Q: The target is a DUF4188 domain-containing protein, with the sequence MRNSARVEGDFVVFLIGMRINRLRAVRTWVGVIRAMVPMIKELRTDPAHGLLGVENFFNGRTTLMVQYWRSTEHLLAYAHDREASHWPAWKRFYREAFRSEAVGVWHETYSVSEYETVYVNMPPFGLGRAGELVPTRELGDDSARRLKASH

The starting minibinder has the sequence QDDDDDDFYFFSADDDEDDYVFVSVFFYRLLNLARREVDDGDDDDEDREMLRELEEEYEELVEEFEELLEQ

A model of the two together, with the target as the first chain:
């Protein structure tokens, strides 16, 4: 079955991750990894945050989390709250990890106004899980038509 | 029971379970990488203690995960 994602309006893709640079720094990276679960759980608990969906991946020592956000404002408002108040242990821990070079961190932010997707024999995934899945033919037969339809 | 995926869609509806699965698998992979480094290098007491600590942390994580699933 060939499906495509439909999302009303603009959205944001936020990529964030880490790399375990030194496996011997066990106490540093174990603490970071254990803290990933409550961070993700907090992200998912309230739709008012504006998070549309999350996908988690890793390869070797590197993680990738793909987050879909309603808007840049929602993302920045959430990031500001984390730094200011409710993540003091997280913030301290990240700072220590960065100083030791035991854990690398990264992120990329993209504002999206045009998009197209195709999912063949996939469960709901990515933007298709964050938004709505529809048969691809409803949005267009080729990528150029789907990009135009997304707008 | 441990590898039963009959309720896979049920797990997908429970975000906490998916998050724990992701973290547990990643941790396990890091543990295996650390084991390979000790096996390939000059083995000493500090390396063995590192592995023991990692294995204990992994077991604690799995136990916490199982307890959350049973709630």
């Amino acid at each position: 079955m060939r499906n495509s994602a439909r999302v009303e309006g603009d959205f944001v893709v936020f990529l964030i991750g880490m790399r375990i640079n030194r496996l011997r720094a066990v106490r540093t990276w174990v603490g970071v990894i254990r803290a990933m679960v409550p961070m993700i759980k907090e992200l998912r608990t309230d739709p008012a945050h504006g998070l549309l969906g999350v996908e988690n991946f890793f390869n070797g020592r590197t993680t990738l989390m793909v987050q879909y956000w309603r808007s840049t404002e929602h993302l920045l408002a959430y990031a500001h709250d984390r730094e200011a108040s409710h993540w003091p242990a997280w913030k301290r821990f990240y700072r220590e990890a960065f100083r030791s070079e035991a854990v690398g961190v990264w992120h990329e932010t993209y504002s999206v106004s045009e998009y197209e997707t195709v999912y063949v024999n996939m469960p709901p995934f990515g933007l298709g899980r964050a938004g709505e899945l529809v048969p691809t033919r409803e949005l267009g037969d080729d990528s150029a038509r789907r990009l135009k339809a997304s707008h | 029971q441990d590898d039963d995926d009959d309720d896979f869609y049920f797990f997908s509806a429970d975000d906490d379970e998916d998050d724990y699965v992701f973290v547990s698998v990643f941790f396990y992979r890091l543990l295996n990488l650390a084991r390979r480094e000790v096996d390939d290098g000059d083995d000493d007491d500090e390396d063995r203690e590192m592995l023991r600590e990692l294995e204990e942390e992994y077991e604690e994580l799995v136990e916490e995960f199982e307890e959350l699933l049973e709630q």

All structures and binding outcomes here are computational predictions, not assay results.

What does F26L/L54I do to the binder in the first round?

A: It makes essentially no predicted difference, so the starting design remains the running best. On the binder's first helix, Leu26 keeps phenylalanine's contacts with target Ile33, Phe58 and Thr63 but loses Arg61. On its second helix, Ile54 meets target Val26 and Trp29 as leucine does. Both positions stay hydrophobic, which probably explains the tolerance.

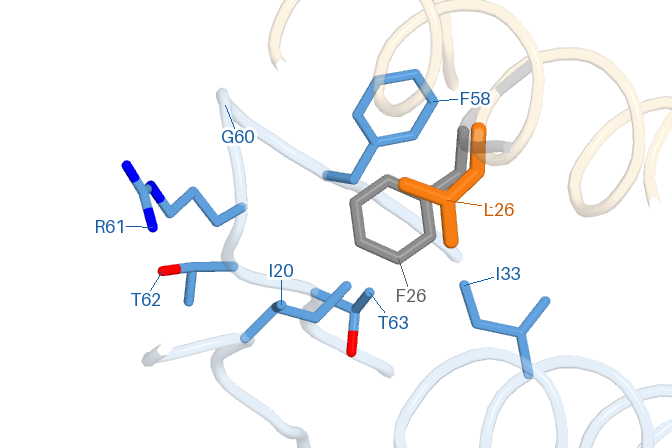
F26L is shown with the old side chain in gray, the new one in orange and target residues, including Ile33, Phe58 and Thr63, in blue. These views use one predicted model apiece and draw its polar contacts as dashes; only those that persist from model to model count as bonds in the text.

Q: How does D19S/F27W fare?

A: It brings a large predicted loss. In the running best, binder Asp19 lies against target Ile40 and forms a salt bridge with Arg44, while binder Phe27 rests on target Trp29 and Val30. The variant cannot be placed reliably, so either the lost charge or the bulkier ring could be responsible.

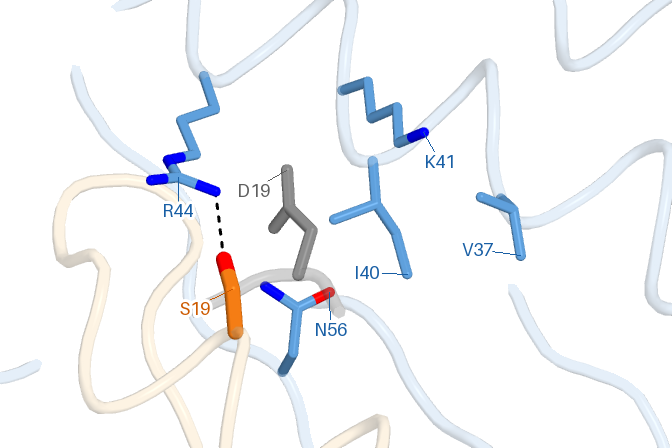
D19S is shown with target Ile40, Lys41 and Arg44.

Q: What about L33R/E57R?

A: This pair is expected to hurt badly. Binder Leu33 only grazes target Leu23, Gly60 and Arg61, while binder Glu57 touches target Val30 and pairs with Arg34. No dependable arrangement emerges for the variant. Each new arginine would sit near a target arginine, making repulsion a plausible cause.

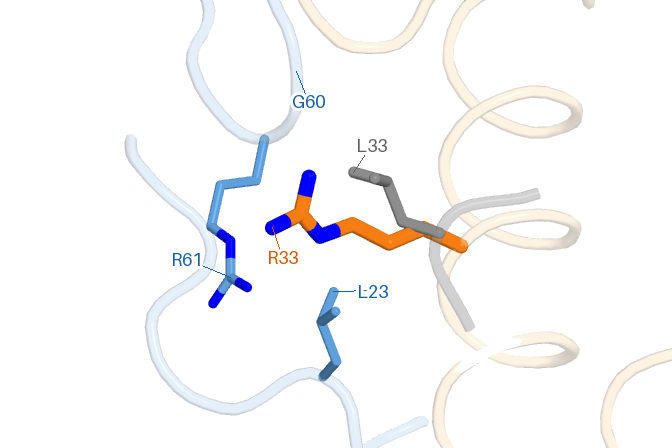
L33R is shown with target Leu23, Gly60 and Arg61.

Q: And Y20V on its own?

A: The modelled interface is about as good as before, and the running best stays. Binder Tyr20 leans on target Val37, which the shorter valine hardly reaches. That contact appears to contribute little.

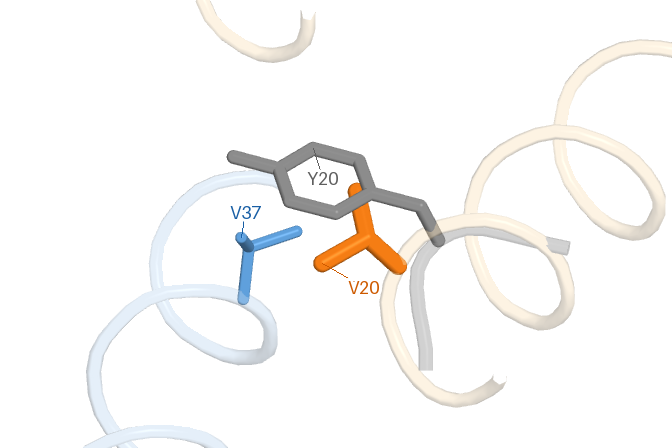
Y20V is shown beside target Val37.

Q: What happens with F10Y/V25G?

A: The modelled interface improves, and this becomes the running best. On the binder's strand, Phe10 has no consistent partner, whereas Tyr10 hydrogen-bonds to target Glu55 and lies against Phe57 and Phe125. In the binder's first helix, Gly25 gives up most of valine's contact with target Phe58. The added hydroxyl may anchor the ring, though neither substitution is tested alone.

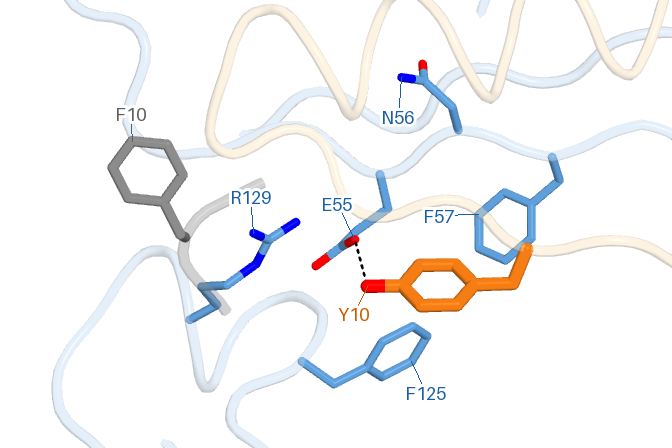
F10Y is shown with target Glu55, Phe57 and Phe125, with the old binder laid onto the new pose.

Q: Where does A13V/F22L lead?

A: To a large predicted loss, with no trustworthy placement of the binder. Its loop residue Ala13 touches target Val54, and its Phe22 sits among target Met36, Ile40, Asn56, Phe57, Phe58 and Thr63. Leucine may underfill that site, or valine may crowd the loop.

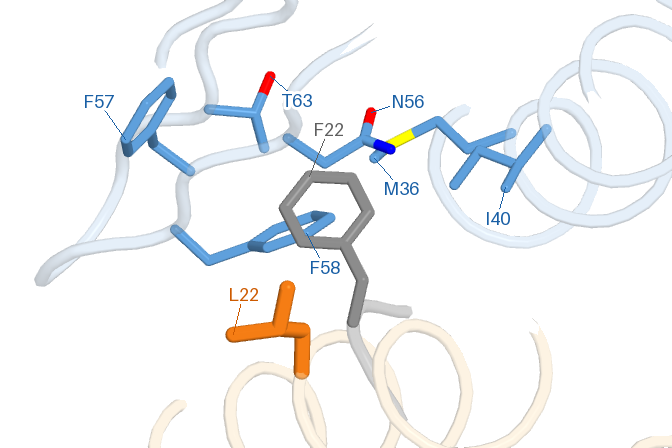
F22L is shown among target Met36, Ile40, Phe57 and Phe58.

Q: What does S12H/D47R do?

A: It is expected to hurt. Binder Asp47, on the second helix, forms a salt bridge with target Arg24. Arginine still touches that residue but brings like charges together, a likely cost even though binder Asp44 picks up the bridge. Binder position 12 makes only glancing contact either way.

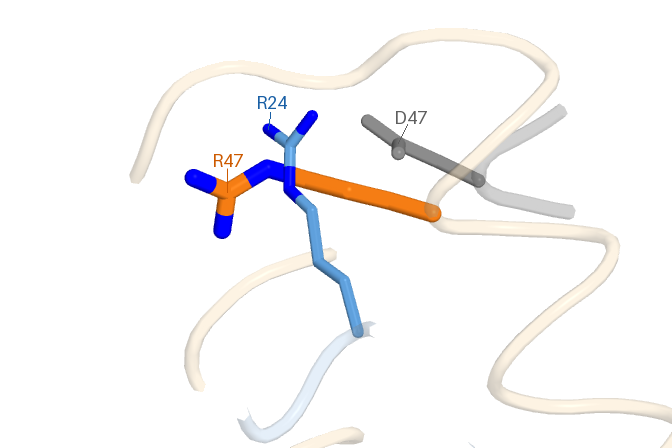
D47R is shown beside target Arg24.

Q: How does the round with E37K/M50L go?

A: The modelled interface deteriorates sharply, leaving the binder's position uncertain. In the running best, binder Glu37 skims target Leu23 and Arg24, and binder Met50 rests on target Arg24 and Val26. Lysine might be repelled by that arginine, and branched leucine might fit less well than flexible methionine.

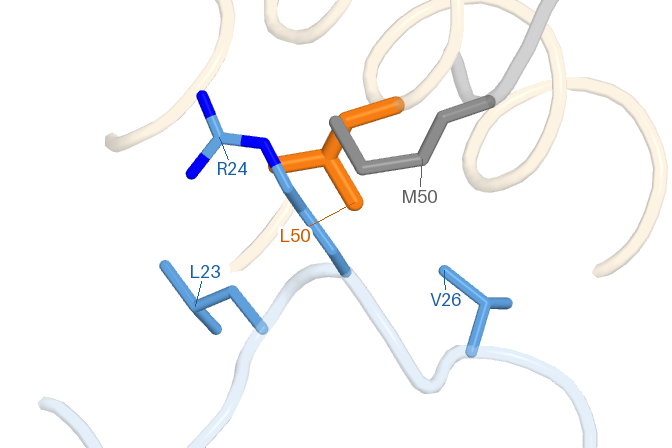
M50L is shown with target Leu23, Arg24 and Val26.

Q: What comes of D6N/F26Q?

A: A large loss is predicted, and the new contacts cannot be read with confidence. Binder Asp6, in a loop, only brushes target Asn59, but binder Phe26 nestles against target Ile20, Ile33, Phe58, Arg61 and Thr63. A polar amide in that largely hydrophobic site is the likelier problem, though the pair leaves this unproven.

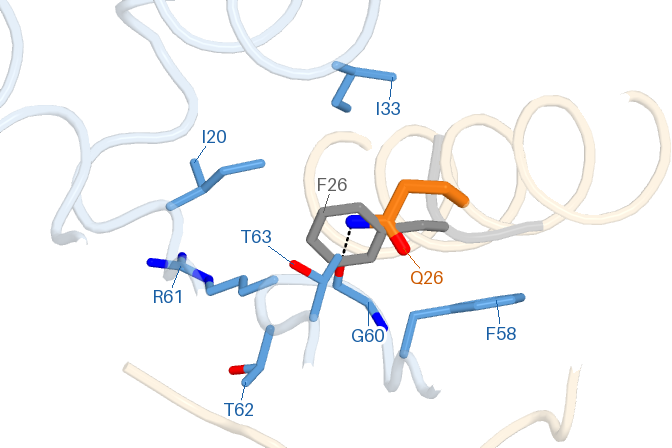
F26Q is shown among target Ile20, Ile33, Phe58 and Arg61.

Q: And D19V alone?

A: The prediction is essentially unchanged, so the substitution is not kept. Binder Val19 loses the salt bridge to target Arg44 but keeps Ile40 and adds Val37 and Lys41. The extra packing may offset the lost charge pair.

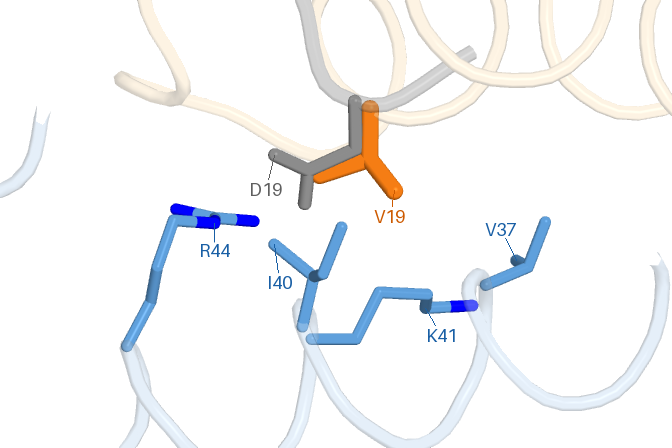
D19V is shown with target Val37, Ile40, Lys41 and Arg44.

Q: What is the outcome of F26Y/F65Y?

A: It is expected to hurt severely, and no convincing complex emerges. Binder Phe65, on the second helix, has no stable target contact, while binder Phe26 occupies the site by target Ile20, Ile33 and Phe58. A hydroxyl there may lack room or a hydrogen-bond partner, although an effect from binder Tyr65 cannot be excluded.

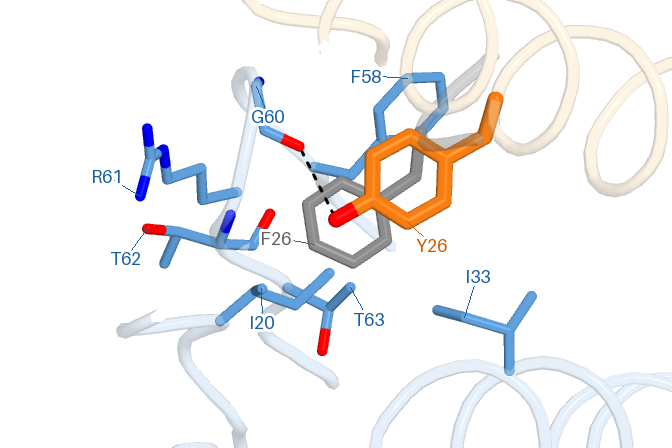
F26Y is shown among target Ile20, Ile33, Phe58 and Thr63.

Q: How about L30E/L61T?

A: The modelled interface deteriorates greatly. Binder Leu30 contacts target Ile20, Leu23, Trp29, Ile33 and Arg61. Glutamate loses target Leu23 and Ile33 and puts a charge in mostly nonpolar surroundings, which is probably costly despite the nearby arginine. On the second helix, binder Thr61 meets target Arg34 more fully than leucine does, but its own effect is unknown.

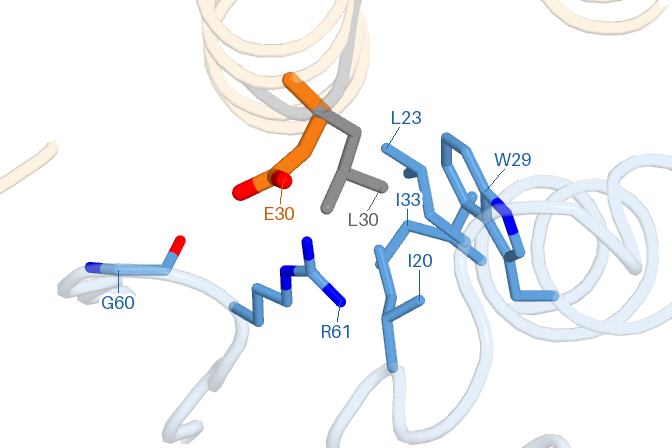
L30E is shown with target Ile20, Leu23, Trp29 and Ile33.

Q: What does D5L/F8M change?

A: Neither a gain nor a loss is predicted, and the running best stands. Both positions are in a binder loop. Met8 touches target Phe57 and Asn59 just as phenylalanine does, and binder Leu5, like aspartate, stays at the fringe near target Asn59.

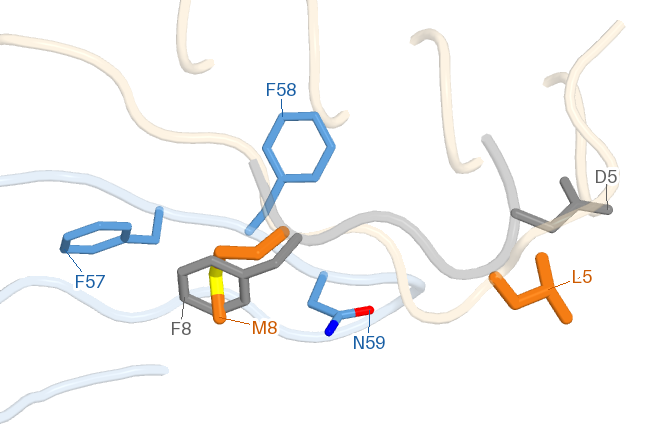
D5L/F8M is shown with target Phe57, Phe58 and Asn59.

Q: And F8W/Y9H?

A: This is a predicted gain, and both substitutions join the running best. Binder Trp8 keeps the contacts with target Phe57 and Asn59 and also reaches Phe58. On the strand, binder His9 preserves tyrosine's packing and backbone hydrogen bond with target Phe58. Tryptophan's broader ring is a plausible explanation, but histidine may contribute too.

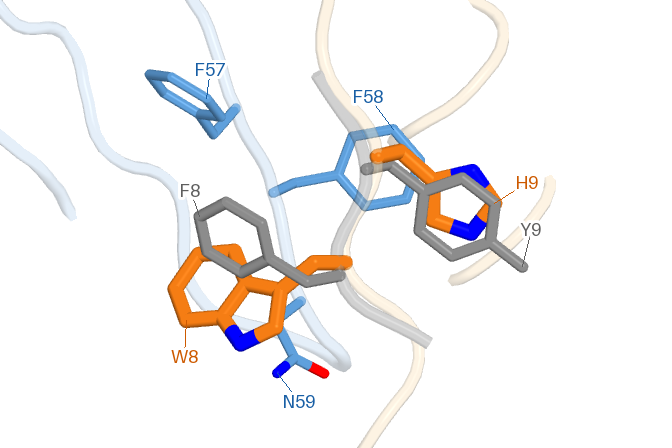
F8W/Y9H is shown with target Phe57, Phe58 and Asn59.

Q: How does D19E/E37I turn out?

A: The predicted loss is large, with no well-defined way for the binder to sit. In the running best, binder Asp19 meets target Ile40 and Arg44, and binder Glu37 touches target Leu23. The longer acid at 19 may fit poorly, or removing a negative charge near target Arg24 may matter. The contacts do not settle which.

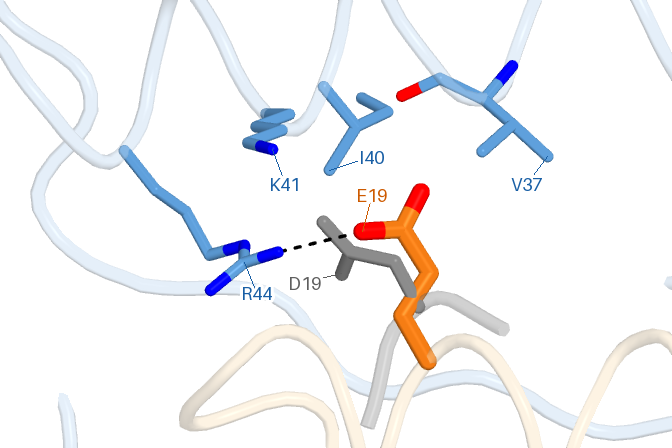
D19E is shown with target Ile40, Lys41 and Arg44.

Q: What does F22I do by itself?

A: It is expected to hurt greatly. Binder Phe22 spans target Met36 and Ile40 on a helix and Asn56, Phe57, Phe58 and Thr63 on the strands, while the isoleucine variant finds no reliable fit. Hydrophobicity alone seems insufficient, and the site probably needs the large, flat ring, consistent with the round containing F22L.

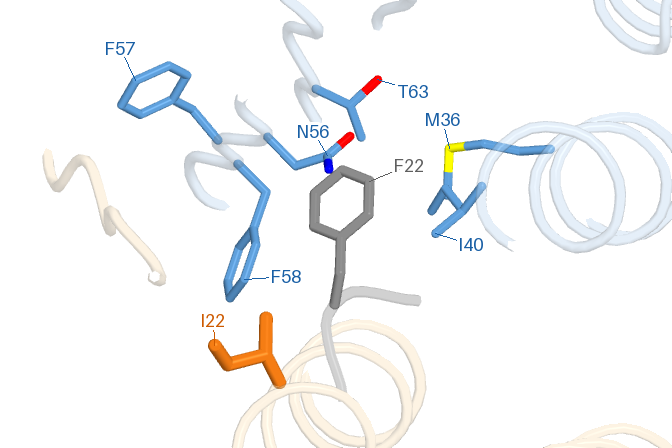
F22I is shown among target Met36, Ile40, Phe58 and Thr63.

Q: What about D16P/D19I?

A: The modelled interface deteriorates. Binder Asp16 forms salt bridges with target Lys41 and Arg44, whereas proline scarcely reaches Arg44. Binder Ile19 keeps target Ile40 but also loses its bridge to Arg44. Since valine is tolerated at 19, the cost may come from removing both acids together or from proline's constraint on the helix.

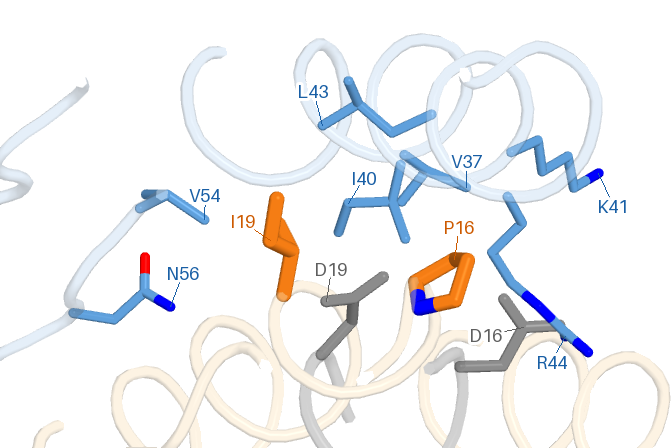
D16P/D19I is shown with target Ile40, Lys41 and Arg44.

Q: How does A34L fare?

A: It is expected to help, and it becomes the running best. Binder Ala34, on the first helix, hardly reaches target Leu23, while leucine settles against it, probably covering more hydrophobic surface. Elsewhere, binder Phe65 gains contact with target Val37, and binder Val23 loses target Met36.

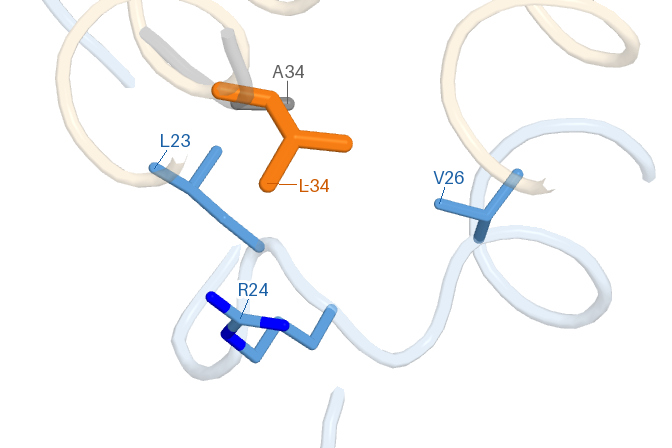
A34L is shown with target Leu23, Arg24 and Val26.

Q: Which design is best overall?

A: The one carrying F8W/Y9H/F10Y/V25G/A34L, a large predicted gain over the start with a confidently modelled interface. Its sequence is QDDDDDDWHYFSADDDEDDYVFVSGFFYRLLNLLRREVDDGDDDDEDREMLRELEEEYEELVEEFEELLEQ

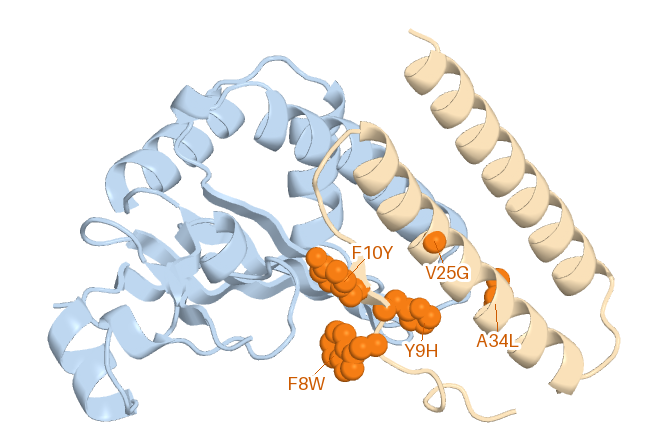
The whole final complex is shown with the target in pale blue, the binder in pale orange and the side chains that differ from the start as orange spheres.

Q: What does this target want from a binder?

A: The predictions favor a hydrophobic face on the binder's first helix, built on Phe22, Phe26 and Leu30 and extended by Leu34 against target Leu23. Single substitutions support the ring at 22 and the larger side chain at 34. Evidence from pairs suggests that 26 accepts leucine as well as phenylalanine, and that 30 should stay nonpolar. Binder position 20 tolerates a smaller residue.

They also favor a binder strand whose backbone pairs with target Asn56 and Phe58. Beside it, binder Trp8 covers target Phe57, Phe58 and Asn59, and within it Tyr10 hydrogen-bonds to target Glu55 and Arg129, though each arrives with a second substitution.

Around this core, the predictions favor acids facing the target's arginines: binder Asp16 and Asp19 at target Arg44, binder Glu37 and Asp47 at target Arg24, and binder Glu57 and Glu64 at target Arg34. Binder position 19 can trade its charge for valine's packing. Mostly on the evidence of paired substitutions, the changes to avoid are positive charges near the target's arginines, polar groups at 26 or 30, and an aliphatic replacement for Phe22.